The target was a spore coat protein U domain-containing protein from Gallionellaceae.

Target sequence: MKKSLLTASILAAGLAFSGASQAVVVASSTLNVSATVAVDCAVTTTAVNFGSLTATQYSTASGNVSVTCTTGTPYTITLDGGLNSPNTGTRSMKHSVDGVSLAVYALTSDIGLITPWGDSGFASTYPWGGGVADTSNGAAQPHPVYGQASATSPLTNLPSPAGVYSDTVNVTVNY

Starting minibinder sequence: EKEEVISKEEAIELFKDSPEISFHIKMSYDGYQRYGPKDEERRYYFEIDGQRYAAVFTADGMFLVRLSKLQ

Predicted complex (target, then binder):
């Protein structure tokens, strides 16, 4: 009878020690977090302004196409023939007042003015022609546009009448 | 005459100081594409610094050659 009471006391002390050694364990789990970064490109341009033209000399000018894509994105920049092209290889500016007279120009990707900058429907048969390819480093990448123009109509091969001439070329970044 | 096809880098350097020639080549090739006979090659001959060249116009495109005499 007395040994059984001492045994009960020992068991009670054992339970207290067991409770003290099992630090509080709270319920826990993990939360997965994910995202996707899409590939994207942006483009800005500067104008090509030839200034004053003559029919007896060619004028040159330059502009810029600046492309920013997600790092590592390969891309191709294409230029269309503009609004006033008479064919698939010649660009023209149009007289702002008469709306019909033309002055011929070209856009190239090279300082030698020999590699026309076009697309699959414009200047595609020139050597090294079509688009300009690059791969993004994540920063804005400049691509110079070199222009050459004359006050000569591509329709008549005669001097263009005096006035202000303009055209608009669509720039596309293909990625 | 011996013909050697000009690379892109050579063409750019060649025309860097002769933009009138490169423009006239582009205009001549455009005229060939619009009005030229599609079954015939045409050539535009030019000279830079005493060296003779030709732009060769074909149905499939154009290319540039340097011309030298066979010696």

All structures were predicted, and the binding outcomes were computed from their interfaces rather than measured.

## Design 1: Phe15Arg and Phe23Ile

Phe15Arg with Phe23Ile was predicted to give a worse binder. In the starting design, Phe15 in helix 1 lay against target Gly112 and Ile114, and Phe23 in helix 2 against target Tyr58, Val104, Ala106 and Gln148. The variant could not be placed reliably. Either added charge or a lost ring may have disrupted this largely nonpolar packing. The starting design remained the template.

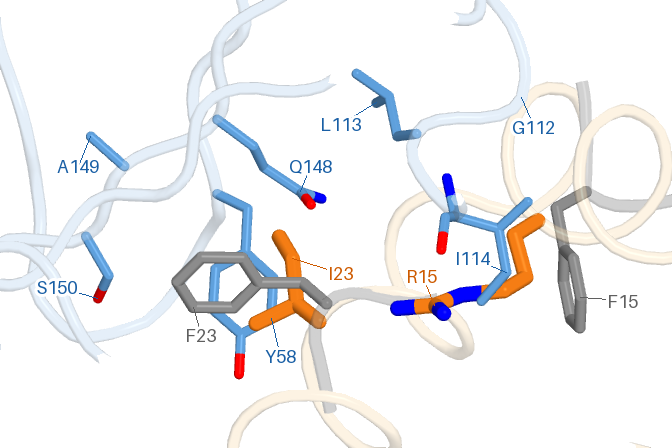
Phe15Arg and Phe23Ile overlaid on the template pose near target Tyr58, Ile114 and Gln148, with old side chains gray, new ones orange and target residues blue. In every panel, a dashed line is a polar contact in that particular model; the description keeps to bonds found in a majority of the models.

## Design 2: Phe15Leu and Asp30Glu

The Phe15Leu and Asp30Glu substitutions enhanced predicted affinity. Leu15 preserved the packing against target Gly112 and Ile114, suggesting that a ring was unnecessary there. In helix 2, Glu30 exchanged hydrogen bonds to target Asn87 and Thr90 for contact with Gly89, while binder Ile25 reached target Ile114. Neither substitution could be credited alone, and both entered the template.

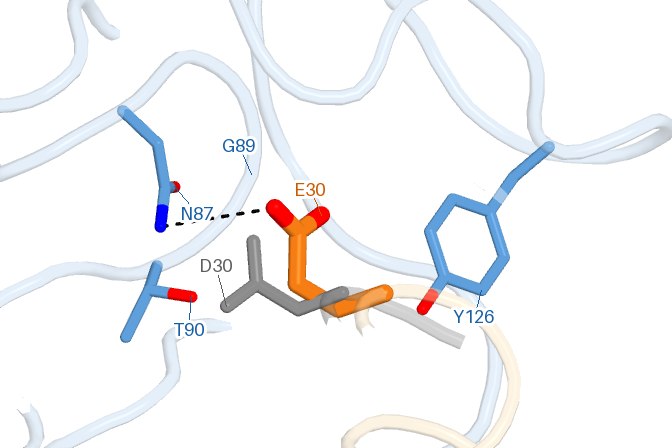
Asp30Glu beside target Asn87, Gly89 and Thr90.

## Design 3: Lys16His and Glu30Asp

For Lys16His with Glu30Asp, the prediction was a large loss in affinity. Lys16 in helix 1 had contacted target Ile111, and Glu30 target Gly89, but the variant had no dependable binding mode. Because the starting design had accommodated Asp30, histidine was a plausible cause, although its effect was not isolated. The template was kept.

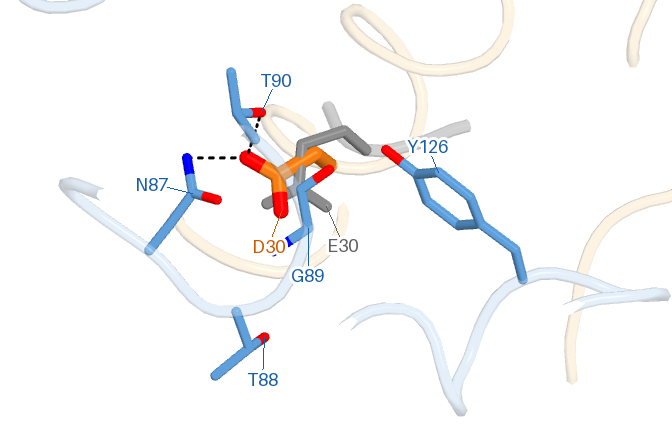
Glu30Asp near target Asn87, Thr88, Gly89 and Thr90.

## Design 4: Leu15Met, Ile25Thr and Glu30Asp

Leu15Met, Ile25Thr and Glu30Asp together were predicted to give a much worse binder. Leu15 and Ile25 had both met target Ile114, from helices 1 and 2 respectively, whereas the variant's placement was uncertain. A smaller, polar threonine may have weakened this hydrophobic cluster, though the other substitutions could also have contributed. None was retained.

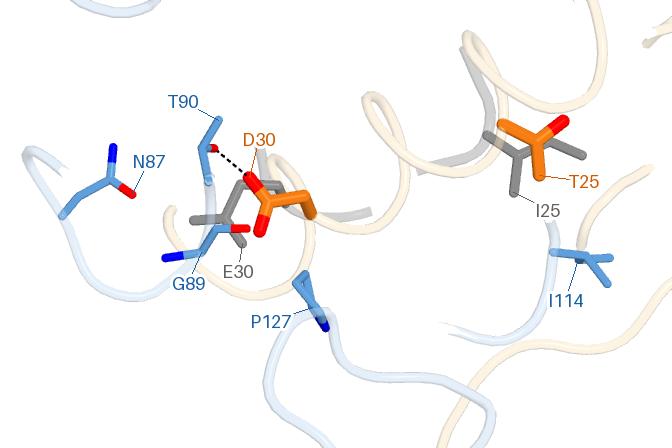
Ile25Thr and Glu30Asp with target Asn87, Gly89 and Ile114.

## Design 5: Glu20Met

The Glu20Met substitution sharply reduced predicted affinity. Glu20, early in helix 2, had rested against target Tyr58, and no reliable complex emerged with methionine. That contact alone did not explain the loss, since methionine can also pack against aromatic rings; charge or polarity may have mattered. Glu20 was retained.

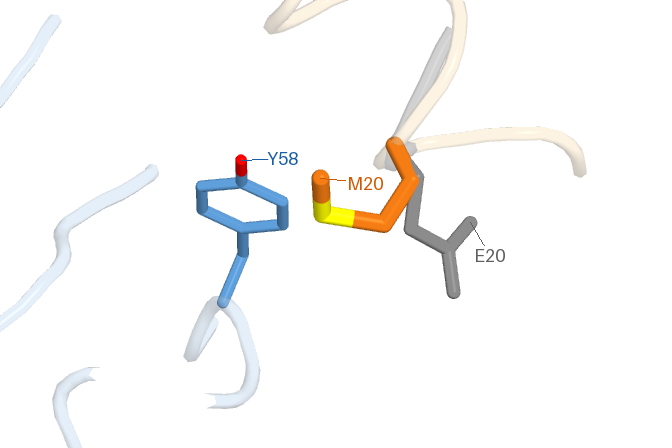
Glu20Met overlaid on the template pose beside target Tyr58.

## Design 6: Lys26Leu

Modelling of Lys26Leu indicated a large gain in affinity. Lys26, midway along helix 2, had touched target Ala106 and hydrogen-bonded to target Gln148 and the Leu113 backbone. Leucine instead packed against target Ile114, Pro116 and Tyr126, keeping the backbone hydrogen bond to Tyr126. Binder Phe23, His24 and Met27 also gained contacts. These hydrophobic surroundings probably suited leucine better than a charged amine, which is costly to remove from water. The design became the template.

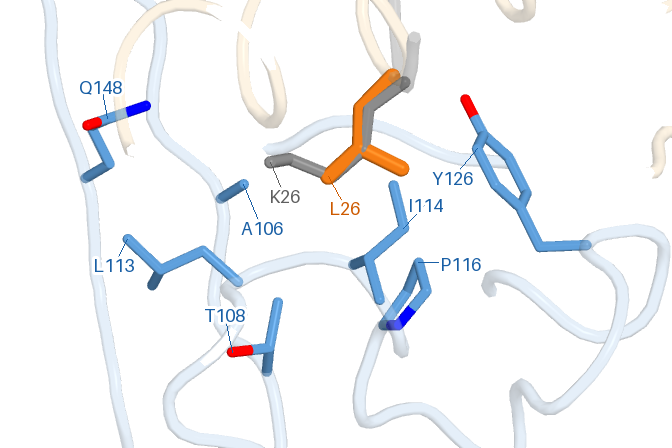
Lys26Leu among target Ala106, Leu113, Ile114, Pro116 and Tyr126.

## Design 7: Lys8Thr and Phe23Gln

Lys8Thr with Phe23Gln yielded a much worse predicted binder. Lys8 in helix 1 had lain against target Trp128, while Phe23 had covered target Tyr58, Val104 to Ala106 and Gln148 to Ser150. The variant lacked a credible pose. As in design 1, removing the Phe23 ring was a likely cause, but a second substitution confounded the result. Both were discarded.

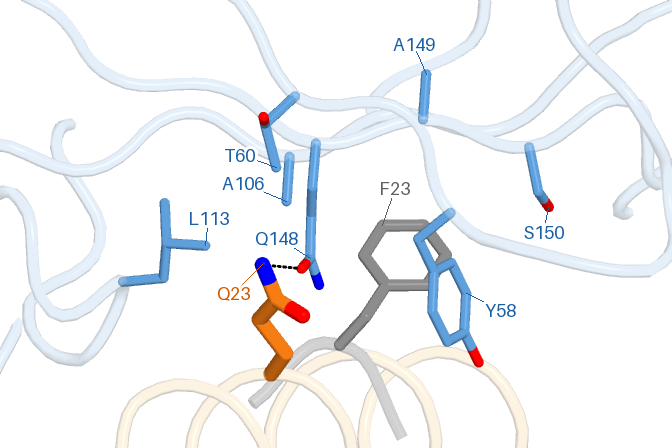
Phe23Gln near target Tyr58, Ala106 and Gln148.

## Design 8: Ala59Lys

The Ala59Lys substitution was about neutral with respect to predicted affinity. Neither residue made a persistent target contact from this binder loop, which probably explained the tolerance of a longer, charged side chain. The template was unchanged.

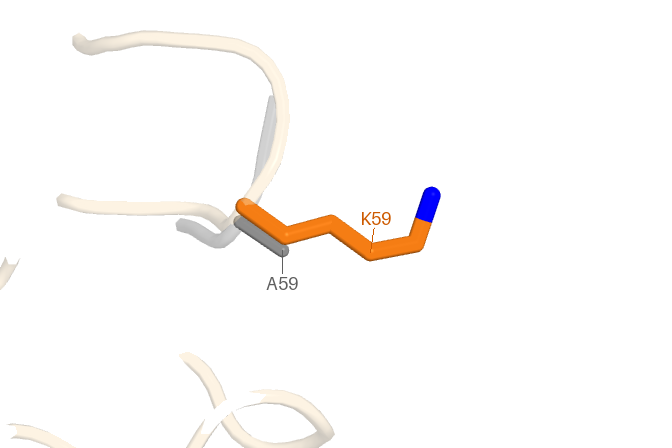
Ala59Lys, with no target residue close enough to draw.

## Design 9: Lys8Met

For Lys8Met, the computed result was a large loss in affinity. Methionine still met target Trp128, but binder Ala11 lost contact with that ring, Phe23 lost target Ala149, and Leu26 lost its backbone hydrogen bond to target Tyr126. The contact at position 8 itself did not account for the decline. Lys8 stayed in the template.

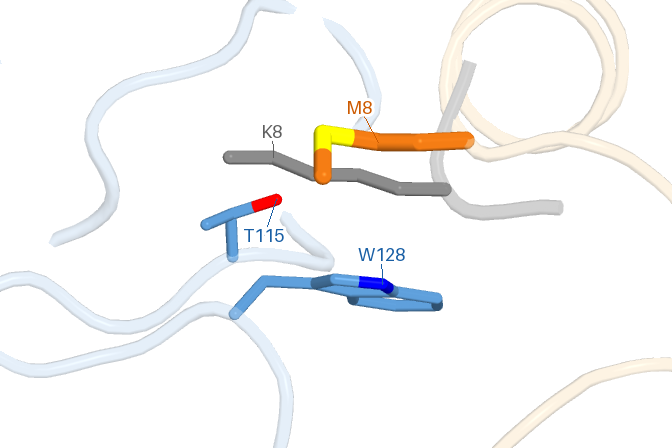
Lys8Met beside target Thr115 and Trp128.

## Design 10: Ile6Met

Ile6Met was predicted to be a roughly neutral change. Both side chains only grazed target Trp128 from a binder loop. Binder Glu30 and Gln33 gained hydrogen bonds to target Thr88, but these brought no evident benefit, perhaps because exposed polar groups bond comparably well with water. The substitution was not adopted.

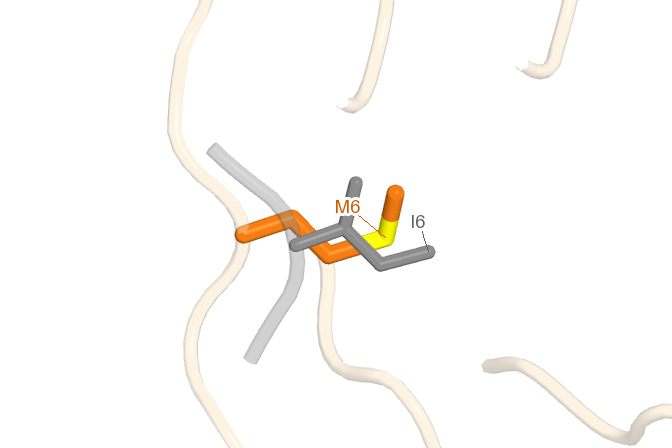
Ile6Met, with no target residue within drawing range.

## Design 11: Lys16Leu

The Lys16Leu substitution reduced predicted affinity. Leucine maintained contact with target Ile111, and binder Met62 gained target Ile114, but Leu15 lost target Gly112 and Met27 lost target Val104. Together with design 3, this suggested that lysine's flexible chain or charge suited the position despite its hydrophobic neighbour. Lys16 was kept.

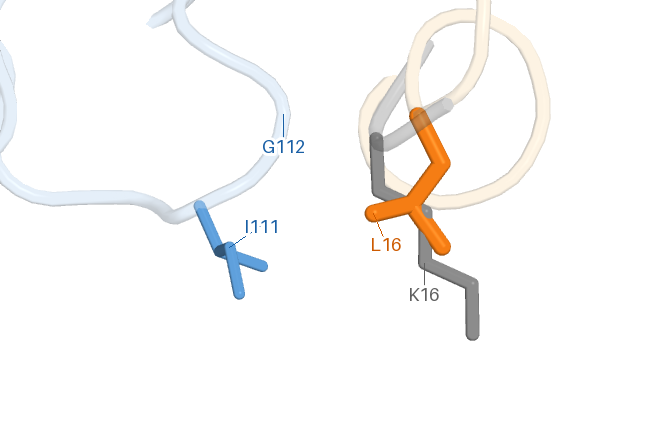
Lys16Leu next to target Ile111 and Gly112.

## Design 12: Ile25Leu and Met27Ile

Predictions for Ile25Leu with Met27Ile pointed to a large loss in affinity. Within helix 2, position 25 lost steady contact with target Ile114, and position 27 kept target Val104 but lost Thr90. The backbone hydrogen bond from Leu26 to target Tyr126 also disappeared. Both substitutions preserved hydrophobicity, so side-chain shape probably mattered at one or both sites. Neither was carried forward.

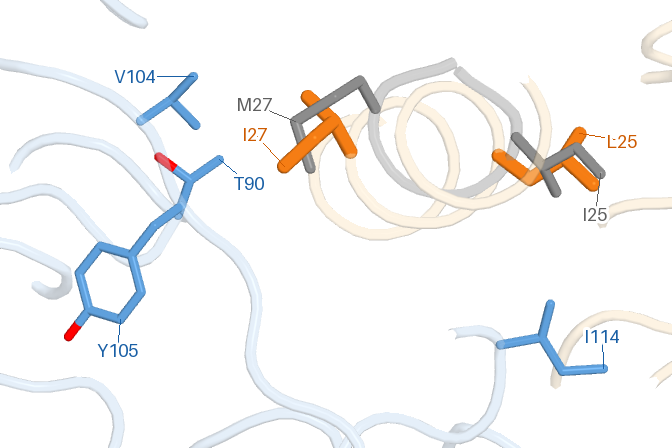
Ile25Leu and Met27Ile with target Thr90, Val104 and Ile114.

## Design 13: Ser28Gly and Phe63Arg

Ser28Gly with Phe63Arg was predicted to give a better binder. Neither position 28 in helix 2 nor position 63 in strand 4 engaged the target consistently, before or after. The adjacent binder Leu64 gained contact with target Trp128, suggesting an indirect effect that could not be assigned to either substitution. Both entered the template.

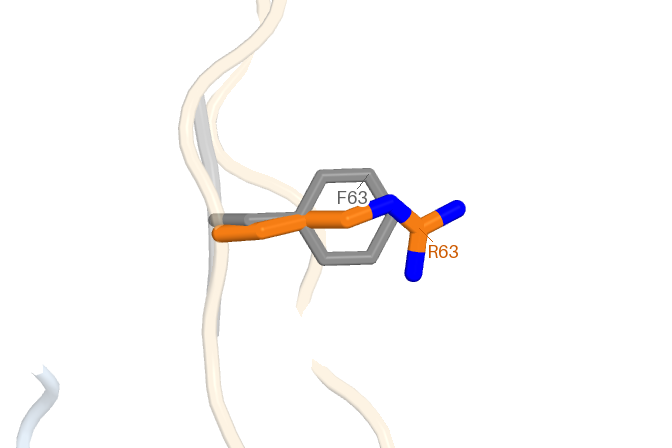
Phe63Arg, with no target residue near enough to show.

## Design 14: Ala59Lys and Leu70Glu

The Ala59Lys and Leu70Glu substitutions left predicted affinity about the same. Both loop positions lacked stable target contacts in either design, so the new charges probably remained in solvent. The template was retained.

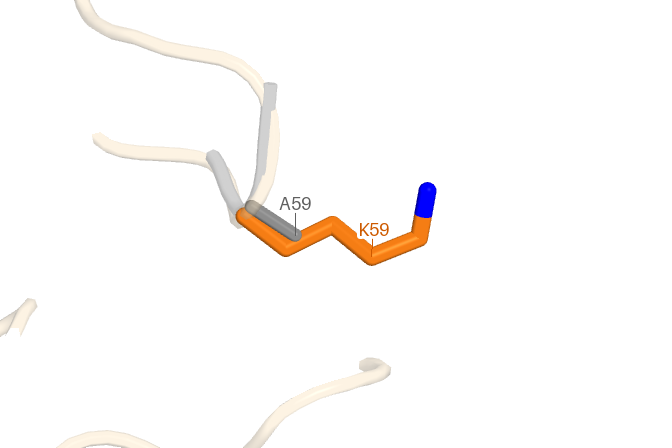
Ala59Lys, with the target too distant to be drawn.

## Design 15: Lys8Met, Arg42Tyr and Ala59Lys

For Lys8Met, Arg42Tyr and Ala59Lys combined, modelling indicated a gain in affinity. Met8 kept target Trp128 but lost Thr115, Lys59 now brushed target Pro127, and position 42 in strand 2 still made no steady contact. Binder Tyr29 gained target Pro127 and Trp128, and Glu30 gained target Thr125, which may have outweighed packing lost elsewhere. On an earlier template, Lys8Met alone had been strongly unfavorable and Ala59Lys neutral, so the gain may have depended on Tyr42, the combination or the newer template. All three were carried forward.

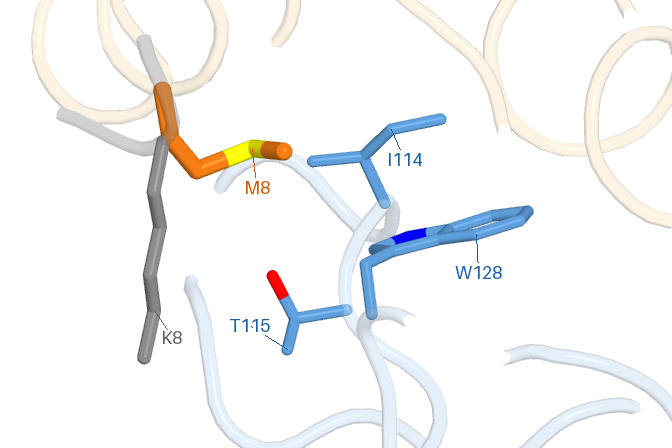
Lys8Met near target Ile114, Thr115 and Trp128.

## Design 16: Ile12Lys

Ile12Lys produced a much worse predicted binder. Both residues packed against target Asp110 from helix 1, and no salt bridge appeared despite the opposite charges. The contacts did not explain the result, although isoleucine may have provided nonpolar bulk that lysine could not replace. Ile12 was kept.

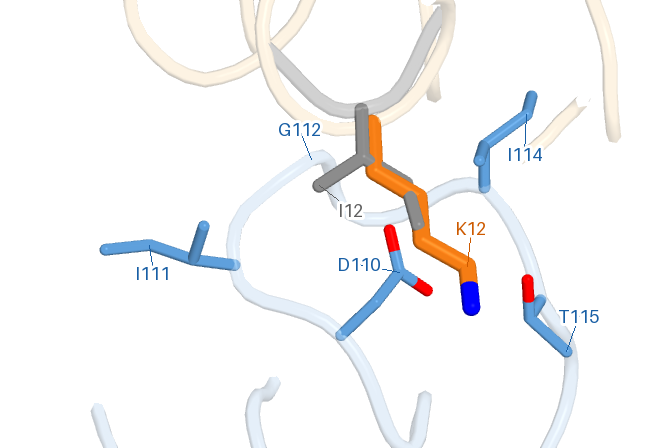
Ile12Lys beside target Asp110, Ile111 and Ile114.

## Design 17: Met62Gln

The Met62Gln substitution greatly reduced predicted affinity. Met62 in strand 4 had contacted target Ile114 and Trp128, and the glutamine variant could not be positioned with confidence. As the two side chains are similar in length, a polar amide was probably a poor match for this hydrophobic surface. The template was unchanged.

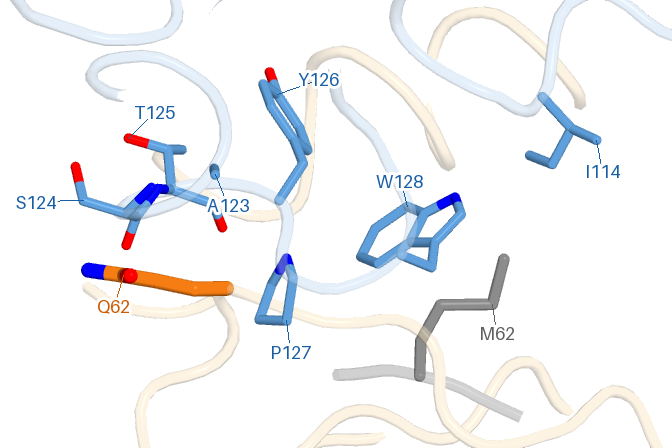
Met62Gln overlaid on the template pose near target Ile114, Tyr126 and Trp128.

## Design 18: Leu15Ser

The prediction for Leu15Ser was a large loss in affinity. Serine kept target Gly112 but lost Ile114, and the binder shifted. Binder Tyr29, Tyr32 and Gln33 gained contacts, while Pro19, Glu20 and Ser22 lost interactions with target Thr60, Tyr58 and Gly112, respectively. Serine was probably too small and polar to anchor helix 1, and it was not adopted.

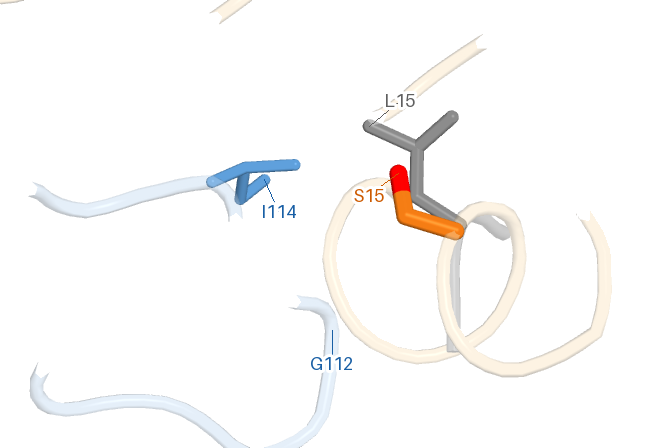
Leu15Ser with target Gly112 and Ile114.

## Final design and target preferences

Design 15 was the best overall and was predicted to bind far better than the starting design, with a confidently modelled interface. It carried Lys8Met, Phe15Leu, Lys26Leu, Ser28Gly, Asp30Glu, Arg42Tyr, Ala59Lys and Phe63Arg.

Final sequence: EKEEVISMEEAIELLKDSPEISFHILMGYEGYQRYGPKDEEYRYYFEIDGQRYAAVFTKDGMRLVRLSKLQ

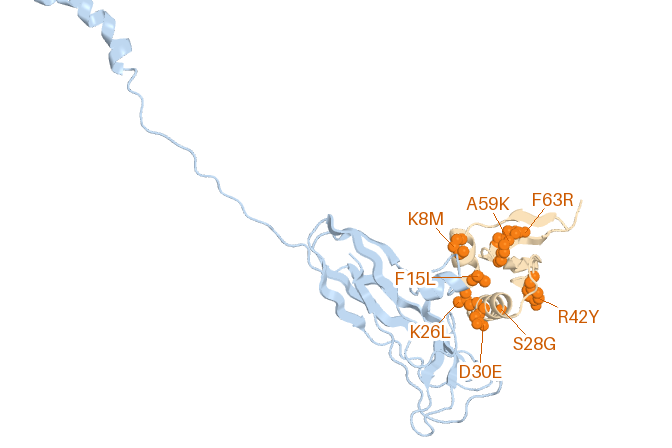
The final complex, with the target pale blue, the binder pale orange and side chains that differ from the start as orange spheres.

The predictions favored a hydrophobic cluster around target Ile114, formed by binder Leu15, Ile25, Leu26 and Met62. Leucine at position 26 was the only improvement isolated to one substitution. Aromatic residues flanked this cluster, with Phe23 covering target Tyr58, Val104 to Ala106 and Gln148, and Tyr29 covering target Thr125 to Trp128, although Phe23 was never varied alone and Tyr29 was never varied. At the edges, the predictions favored keeping nonpolar Ile12 and charged Lys16 and Glu20, while the choice of lysine or methionine at position 8 depended on context. They disfavored polar replacements at positions 15 and 62, lysine at 12, leucine at 16, methionine at 20, and the joint reshaping of Ile25 and Met27.